A nanobody against the helical face of a HigB family toxin

The binder covered a helical surface near the N-terminus of its target, a HigB family toxin from a type II toxin-antitoxin system of Cyanophyceae. This surface mixed hydrophobic side chains with polar and charged ones. All structures and outcomes described here were computed by a model, and none was measured in an experiment.

Target sequence: MKVIGIENLTEFSKIHPDSEISLNVWLQTAQKEEWKHIIDVREVYPHADFVQGYTVFNIGGNKFRLITKITYKVKTIKIEDVLTHSEYNEDKWKK

Starting nanobody, 113 residues: DVQLVESGGGLVQPGGSLRLSCAASESIFSGNNMAWYRQGPGEQRELVAVINVGGKTGYADSVKGRFTISRDNAKNMVYLLMSNLRPEDTAVYYCNRSFSGPWGQGTQVTVSS

Folding the sequences together gives this model.
């Protein structure tokens, strides 16, 4: 997949360097995969959540949430935000 | 500008220690997280240690407690102190800023009896 918005990973990891290893693994995986639909995503990330057109990944066990928008037709993932578990549970990112 | 120069690798016995060094251009180093990666034969490059500008660190579970990343912001240098080395630590080691390429030549670490 083509991944855009990587600066969101970079900025989050400046504050949370313990997230960087797991985010790097995700990025390498996403860049090598050719996901055609949600079923393909769940084969690699079984706990991926689908909320209001966003695909949300669990990163670093349950510590972080990676908010994305996937356009399968053009095989592109846009990174929208990276949140801690508690920030995600406050639902502010849905705005 | 010349990007990244890794050094300090070599052949070492299991249980031994090495200190890797990385000289980075200011454009790569300044304001950025710096990281060490490694790549074993036929494997993908993996991130093993990261340090932010303020000195806060992260480590892969496979190296936690054995490796120590540090940085010298005045010299644009990054270091990796590797202790209690194991055969599975055998790899080419690379430094870079986070989420970036291209890569330097790396420095070979070989752990063998």
């Amino acid at each position: 997949m083509k991944v855009i918005g990587i600066e969101n990973l970079t900025e989050f990891s400046k504050i949370h360097p313990d997230s960087e290893i797991s985010l790097n693994v995700w990025l390498q995986t996403a860049q090598k995969e050719e996901w055609k639909h949600i079923i393909d995503v769940r084969e690699v990330y079984p706990h991926a959540d689908f909320v209001q057109g966003y695909t949300v990944f669990n990163i670093g066990g349950n510590k972080f949430r990676l908010i994305t928008k996937i356009t399968y037709k053009v095989k592109t993932i846009k990174i929208e935000d990276v949140l801690t578990h508690s920030e995600y549970n406050e639902d502010k990112w849905k705005k | 500008d010349v990007q990244l120069v890794e050094s300090g690798g070599g052949l070492v016995q299991p249980g031994g220690s090495l200190r890797l060094s990385c000289a980075a251009s200011e454009s790569i180093f300044s304001g950025n997280n710096m990281a060490w990666y490694r790549q074993g034969p036929g494997e993908q490059r993996e991130l093993v240690a990261v340090i932010n500008v303020g000195g806060k660190t992260g480590y892969a579970d496979s190296v936690k407690g054995r490796f120590t990343i540090s940085r010298d912001n005045a010299k644009n240098m990054v270091y990796l102190l590797m202790s209690n080395l194991r055969p599975e630590d055998t790899a080419v080691y690379y430094c870079n800023r986070s989420f970036s390429g291209p890569w330097g030549q790396g420095t070979q670490v070989t752990v063998s009896s």

Residues are numbered sequentially along each chain, not by an antibody scheme. At the start, CDR1 of the binder met target S13, K14 and E20, while CDR2 lay mainly over target P17. In CDR3, S98 hydrogen-bonded to target E20, and F99 rested against a partly hydrophobic patch nearby. Framework residues Q44, R45 and L47 extended the interface along the target from E20 to K32. Every swap below was made in the binder, and each mutant was built from and compared with the best design so far.

Mutant 1. According to the prediction, N33S bound the target far worse than the starting design. In CDR1, N33 had hydrogen-bonded to the backbone and side chain of target S13 and to E20, while lying against K14. With serine there, the model could not place the binder reliably. Serine is shorter and lacks the amide that both donates and accepts hydrogen bonds, so it probably could not bridge these partners. The swap was dropped.

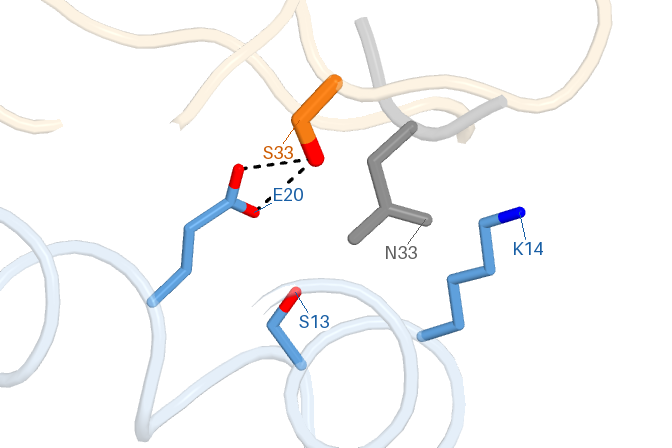
N33S beside target S13, K14 and E20, with the old side chain in gray, the new one in orange and target residues in blue. The close-ups each come from a single predicted structure, whose polar contacts are dashed; the discussion ignores those that don't recur across predictions.

Mutant 2. The predicted outcome of Y59F for engagement of the target was essentially no change. Tyrosine and phenylalanine at this CDR2 position both only grazed target I21, which suggested that the hydroxyl contributed little. Binder N52 picked up a contact with target P17, to no evident benefit. The starting design was retained.

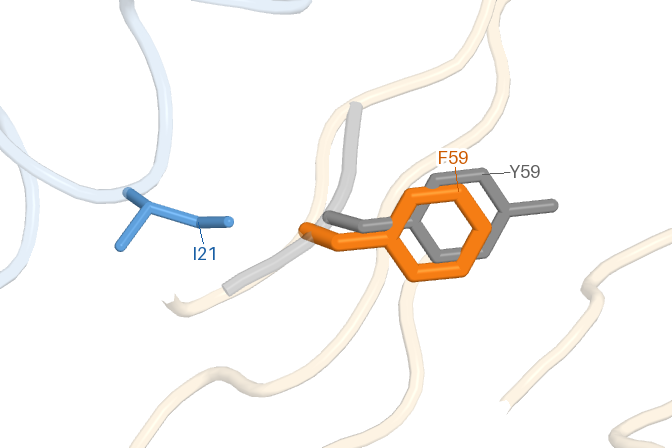
Y59F shown with target I21.

Mutant 3. Carrying G31E, K56W and G58N, this mutant was predicted to perform far worse than the best design so far. The backbone of binder G31 had hydrogen-bonded to target K14, K56 had rested on P17, and G58 had brushed P17, D18 and I21. No dependable binding arrangement emerged afterwards. Added bulk around P17 may have crowded the interface, but no single swap could be blamed, and all were discarded.

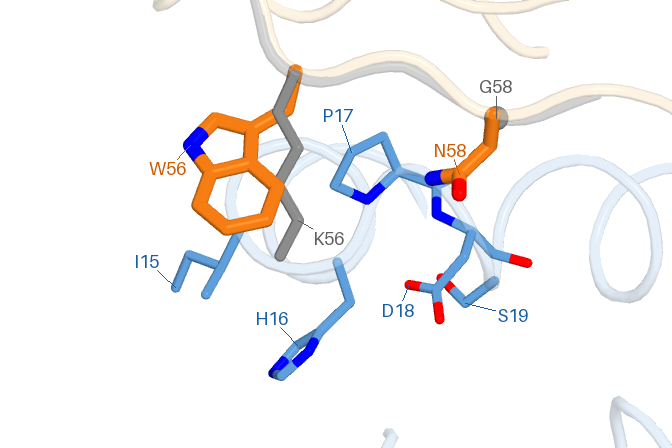
G58N and K56W laid onto the earlier design's pose, near target H16, P17 and D18.

Mutant 4. When introduced together, N33F, V50S and F99Y severely impaired predicted binding, leaving the binder's position uncertain. Phenylalanine could not supply the side-chain hydrogen bonds of N33, and serine offered less nonpolar surface than V50 had presented to target P17 and E20. F99Y added a hydroxyl to the ring that had touched target I6, L9, T10, E20, L23 and N24. The separate effects could not be untangled, and the set was dropped.

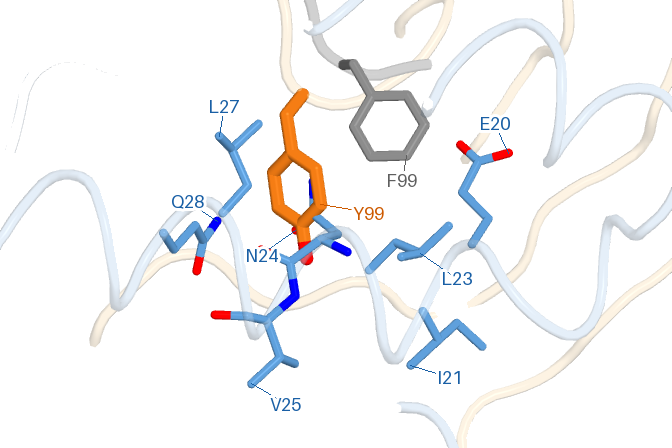
F99Y laid onto the earlier design's pose, with target E20, L23, N24 and L27 among the residues drawn.

Mutant 5. Taken as a group, N33H, A35Q and T57M appeared to disfavor binding strongly in the model, which found no convincing complex. Binder A35 had only skimmed target E20, and T57 had skimmed P17. Both became longer, while histidine changed the shape and hydrogen-bonding geometry at position 33. Losing N33 was a plausible cause, given the first mutant, though the other swaps may have contributed. None was kept.

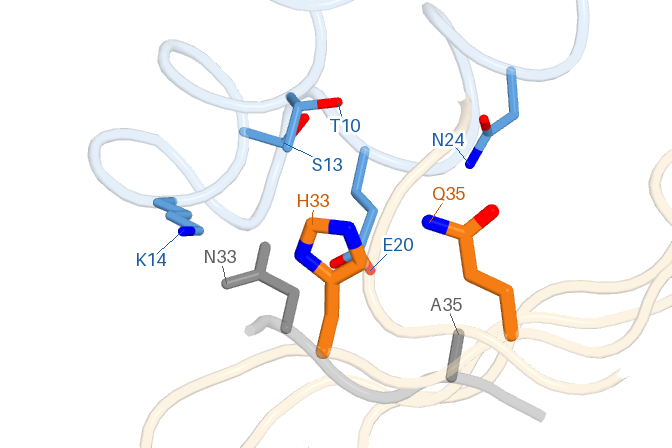
N33H and A35Q shown with target T10, S13, K14, E20 and N24.

Mutant 6. As a result of F99Y alone, predicted affinity increased. The tyrosine kept the ring's contacts with target I6, L9, T10 and E20, and it also touched and hydrogen-bonded to S13. Contacts with L23 and N24 were not evident in this model. Binder N33 gave up its bond to the S13 side chain, and N52 gained a contact with P17. Tyrosine probably suited the patch because it paired a ring for the hydrophobic part with a hydroxyl for the polar edge. This became the best design so far, and it suggested that the trouble in mutant 4 had come from the other swaps.

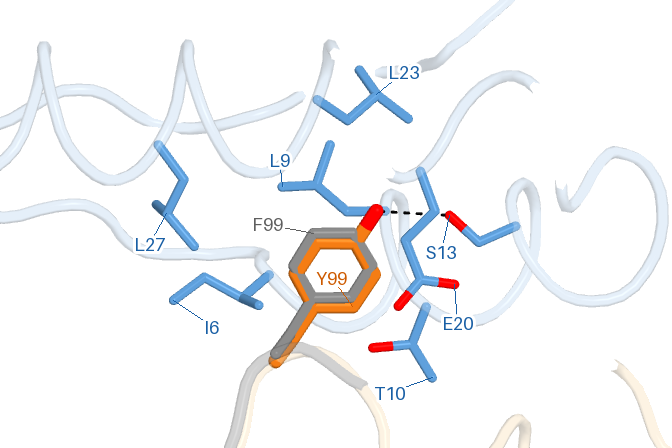
F99Y among target I6, L9, T10, S13, E20, L23 and L27.

Mutant 7. With S30R, G31R and G58S, the binder was predicted to bind worse than the best design so far. Position 30 made no lasting contact with the target before or after. Binder R31 formed a backbone hydrogen bond to target K14, which the glycine had only grazed in the parent design, and S58 settled against D18, where the glycine had lightly touched P17 and D18. These apparent gains did not explain the loss, and the swaps were set aside.

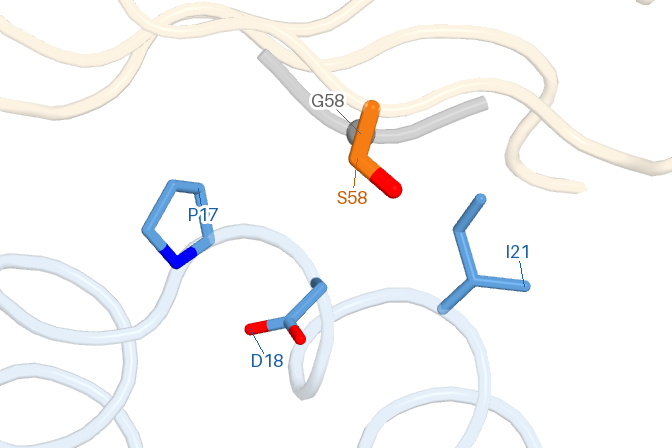
G58S shown with target P17, D18 and I21.

Mutant 8. The computed outcome of N52D with T57Y was a large loss, with no trustworthy placement of the binder. In CDR2, N52 had hydrogen-bonded to the backbone of target K14 and leaned on P17, while T57 had brushed P17 and D18. Aspartate cannot donate a side-chain hydrogen bond to a backbone carbonyl, and it adds negative charge to a binder facing an acidic stretch. That or the bulk of tyrosine could have been responsible. Neither swap was kept.

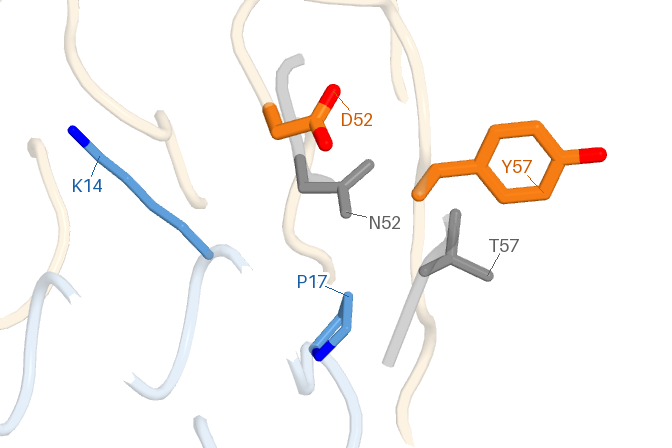
N52D and T57Y shown with target K14 and P17.

Mutant 9. The combination of G31R, A35G and S100V performed better against the target in the prediction than the best design so far. Binder R31 only grazed target K14, as the glycine had, and positions 35 and 100 had no stable target contacts before or after. Elsewhere, binder A60 came to rest on target I21. The swaps may have acted indirectly, by adjusting how the loops sat, but the contacts did not reveal which mattered. All three were carried forward.

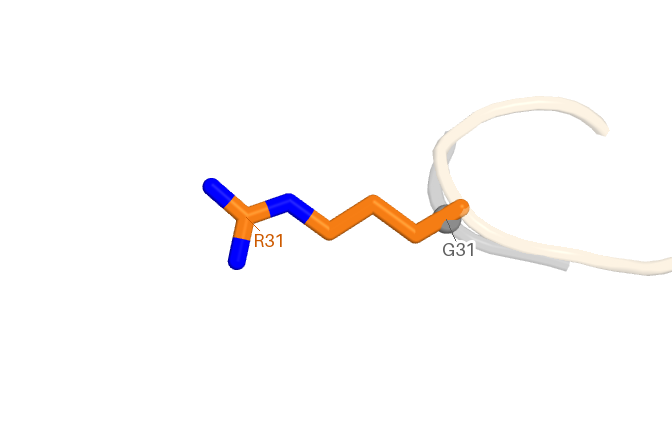
Close-up of G31R, with no target residue near enough to be drawn.

Mutant 10. When introduced into this binder, G35A greatly impaired predicted binding. G35 had no consistent contact with the target, yet restoring the alanine left the model unable to settle on a complex. Alanine had been tolerated in the earlier designs, so the preference for glycine seemed to depend on R31, V100 or both being present. Lost backbone freedom or crowding within the binder were possible reasons that the contacts could not confirm. G35 stayed.

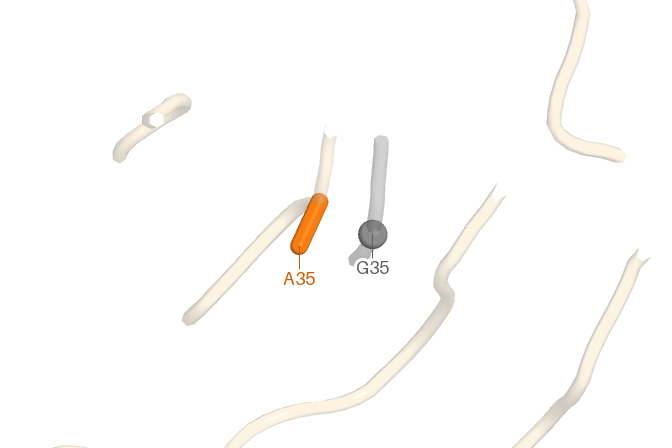
Close-up of G35A, with no target residue near enough to be drawn.

Mutant 11. Taken together, R31N, V50L and T57D appeared strongly unfavorable for predicted binding, and no reliable complex was found. Binder R31 had been at the fringe of target K14, V50 had sat against P17 and E20, and T57 had skimmed P17 and D18. Leucine may have been too long for the space that valine filled, and aspartate may have been repelled by D18. Neither idea was tested alone, and the set was dropped.

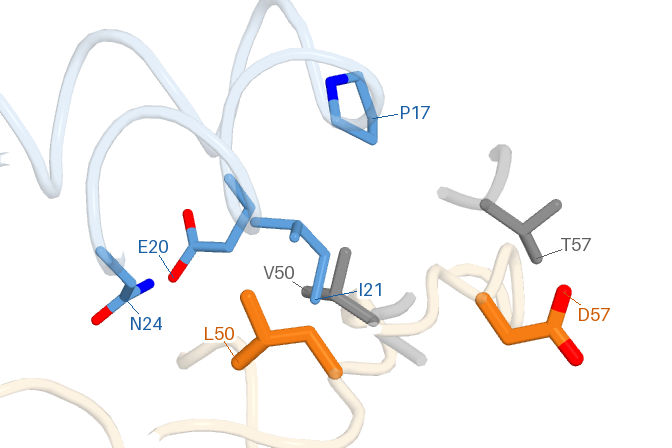
V50L and T57D shown with target P17, E20, I21 and N24.

Mutant 12. As a result of V50Y and Y99L, predicted affinity fell sharply and the binding arrangement became uncertain. In the best design so far, Y99 touched target I6, L9, T10, S13, E20, L23, N24 and L27 and hydrogen-bonded to S13. Leucine offered neither its flat ring nor its hydroxyl, while tyrosine at position 50 put a large side chain where a compact one had met P17 and E20. Either could have explained the loss, and both were discarded.

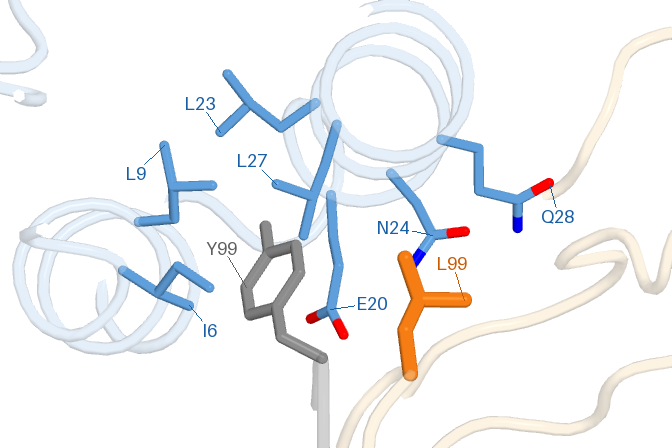
Y99L laid onto the earlier design's pose, near target I6, L9, E20, L23, N24 and L27.

Mutant 13. According to the prediction, the mutant with K56Y and Y99I bound far worse than the best design so far, again without a well-defined complex. Isoleucine is hydrophobic, but it probably could not span the patch that Y99 covered, and it could not bond to target S13. K56Y also replaced the flexible chain lying on target P17 with a rigid ring, so the cause remained ambiguous. Neither was kept.

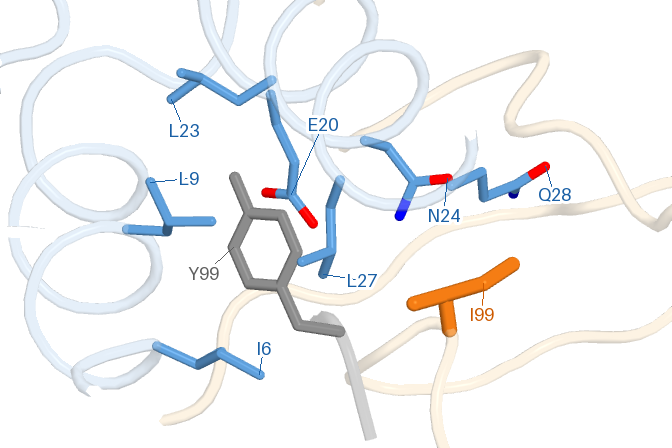
Y99I laid onto the earlier design's pose, near target I6, L9, E20, L23, N24 and L27.

Mutant 14. The predicted outcome of G54E with G58S was an improvement. Position 54 in CDR2 made no lasting target contact as either residue. Binder S58 rested against target D18, where glycine had only brushed P17, D18 and I21, and binder A60 lost its contact with I21. A small polar side chain plausibly suited the aspartate, but G58S had made the same contact in mutant 7, which fared worse, so it could not take the credit alone. Both swaps were carried forward.

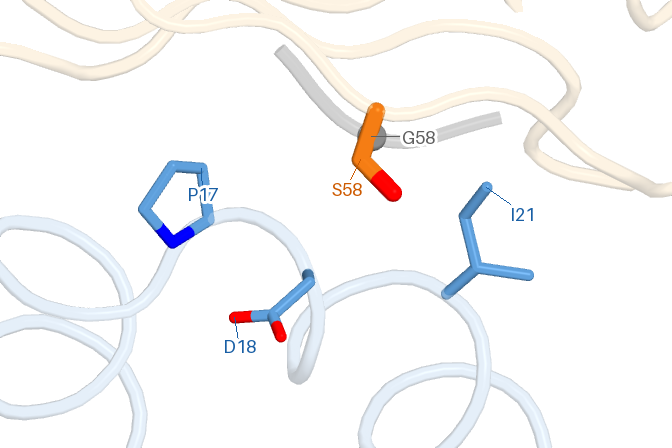
G58S beside target P17, D18 and I21.

Mutant 15. With N52W and Y59L, the binder's computed performance was far worse than that of the best design so far, and its placement was unreliable. Tryptophan was probably too large to reproduce the hydrogen bond from N52 to the target K14 backbone while fitting beside P17. Y59 had only grazed target I21, although losing its ring might have disturbed the binder itself. The pair was dropped.

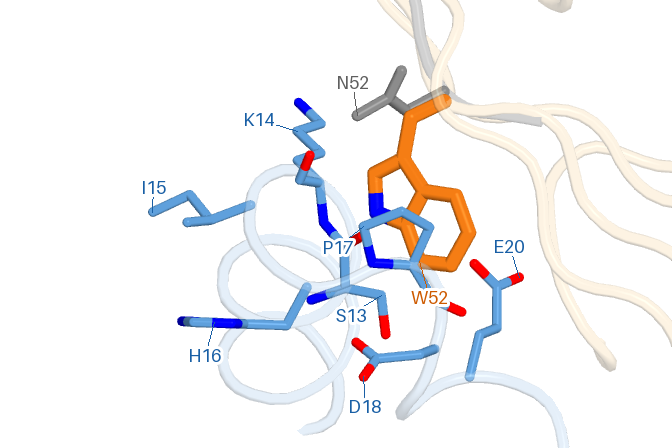
N52W laid onto the earlier design's pose, near target S13, K14, P17, D18 and E20.

Mutant 16. When introduced together, V50I, S98R and Y99H severely impaired predicted binding, and no credible complex remained. Isoleucine enlarged the side chain facing target P17 and E20. Arginine could in principle pair with E20, but it is far longer than the serine that had hydrogen-bonded there. Histidine offered a smaller, more polar ring to the patch around target I6 and L9. Their effects were not separated, and none was kept.

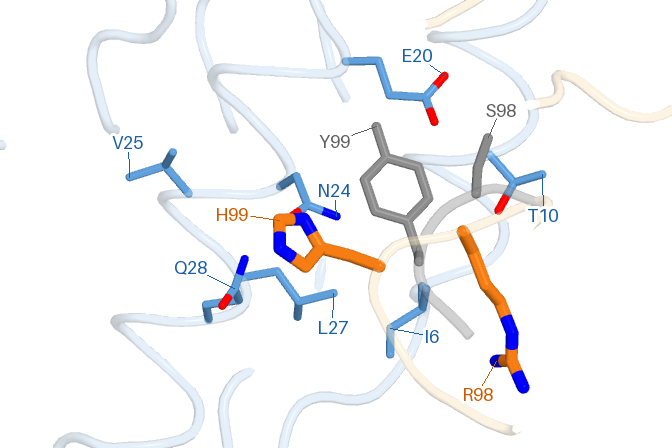
Y99H and S98R laid onto the earlier design's pose, near target I6, T10, E20, N24 and L27.

The best design overall was mutant 14, which carried G31R, A35G, G54E, G58S, F99Y and S100V. It was predicted to bind far better than the start, and its interface was modelled with confidence.

Final sequence: DVQLVESGGGLVQPGGSLRLSCAASESIFSRNNMGWYRQGPGEQRELVAVINVEGKTSYADSVKGRFTISRDNAKNMVYLLMSNLRPEDTAVYYCNRSYVGPWGQGTQVTVSS

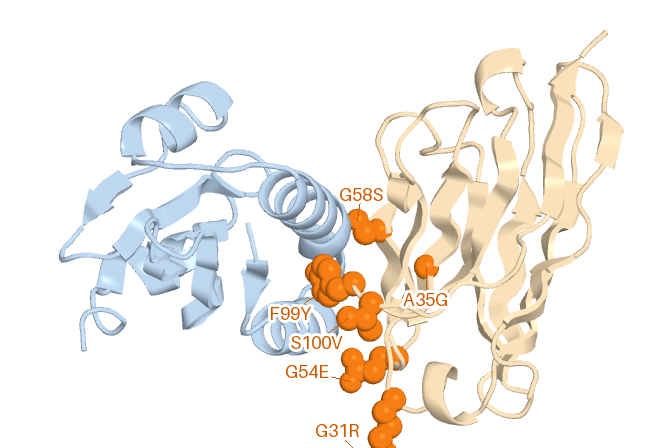
The whole final complex, with the target in pale blue, the binder in pale orange and the side chains that differ from the start as orange spheres.

For this target, the predictions favored an aromatic ring with a hydroxyl at binder position 99, covering the patch around target I6, L9, L23 and L27 and bonding to S13. They favored asparagine at 33 for the S13 backbone and E20, and glycine at 35 once R31 and V100 were present. These preferences had the support of single swaps.

The rest of the favored interface was less directly tested. Binder N52 supplied an amide for the target K14 backbone, S98 a short hydrogen-bonding partner for E20, and V50 a compact nonpolar contact with P17 and E20. K56 lay on P17, S58 met D18, and the R31 backbone bonded to K14. The unchanged framework held L47 against target E20, I21 and N24, the R45 backbone against Q28, and Q44 against K32.

The predictions argued against shortening N33. They also cautioned against giving up Y99 for an aliphatic residue or histidine, changing V50 or N52, and putting large rings at 56 or 57, although those swaps were only seen in combinations.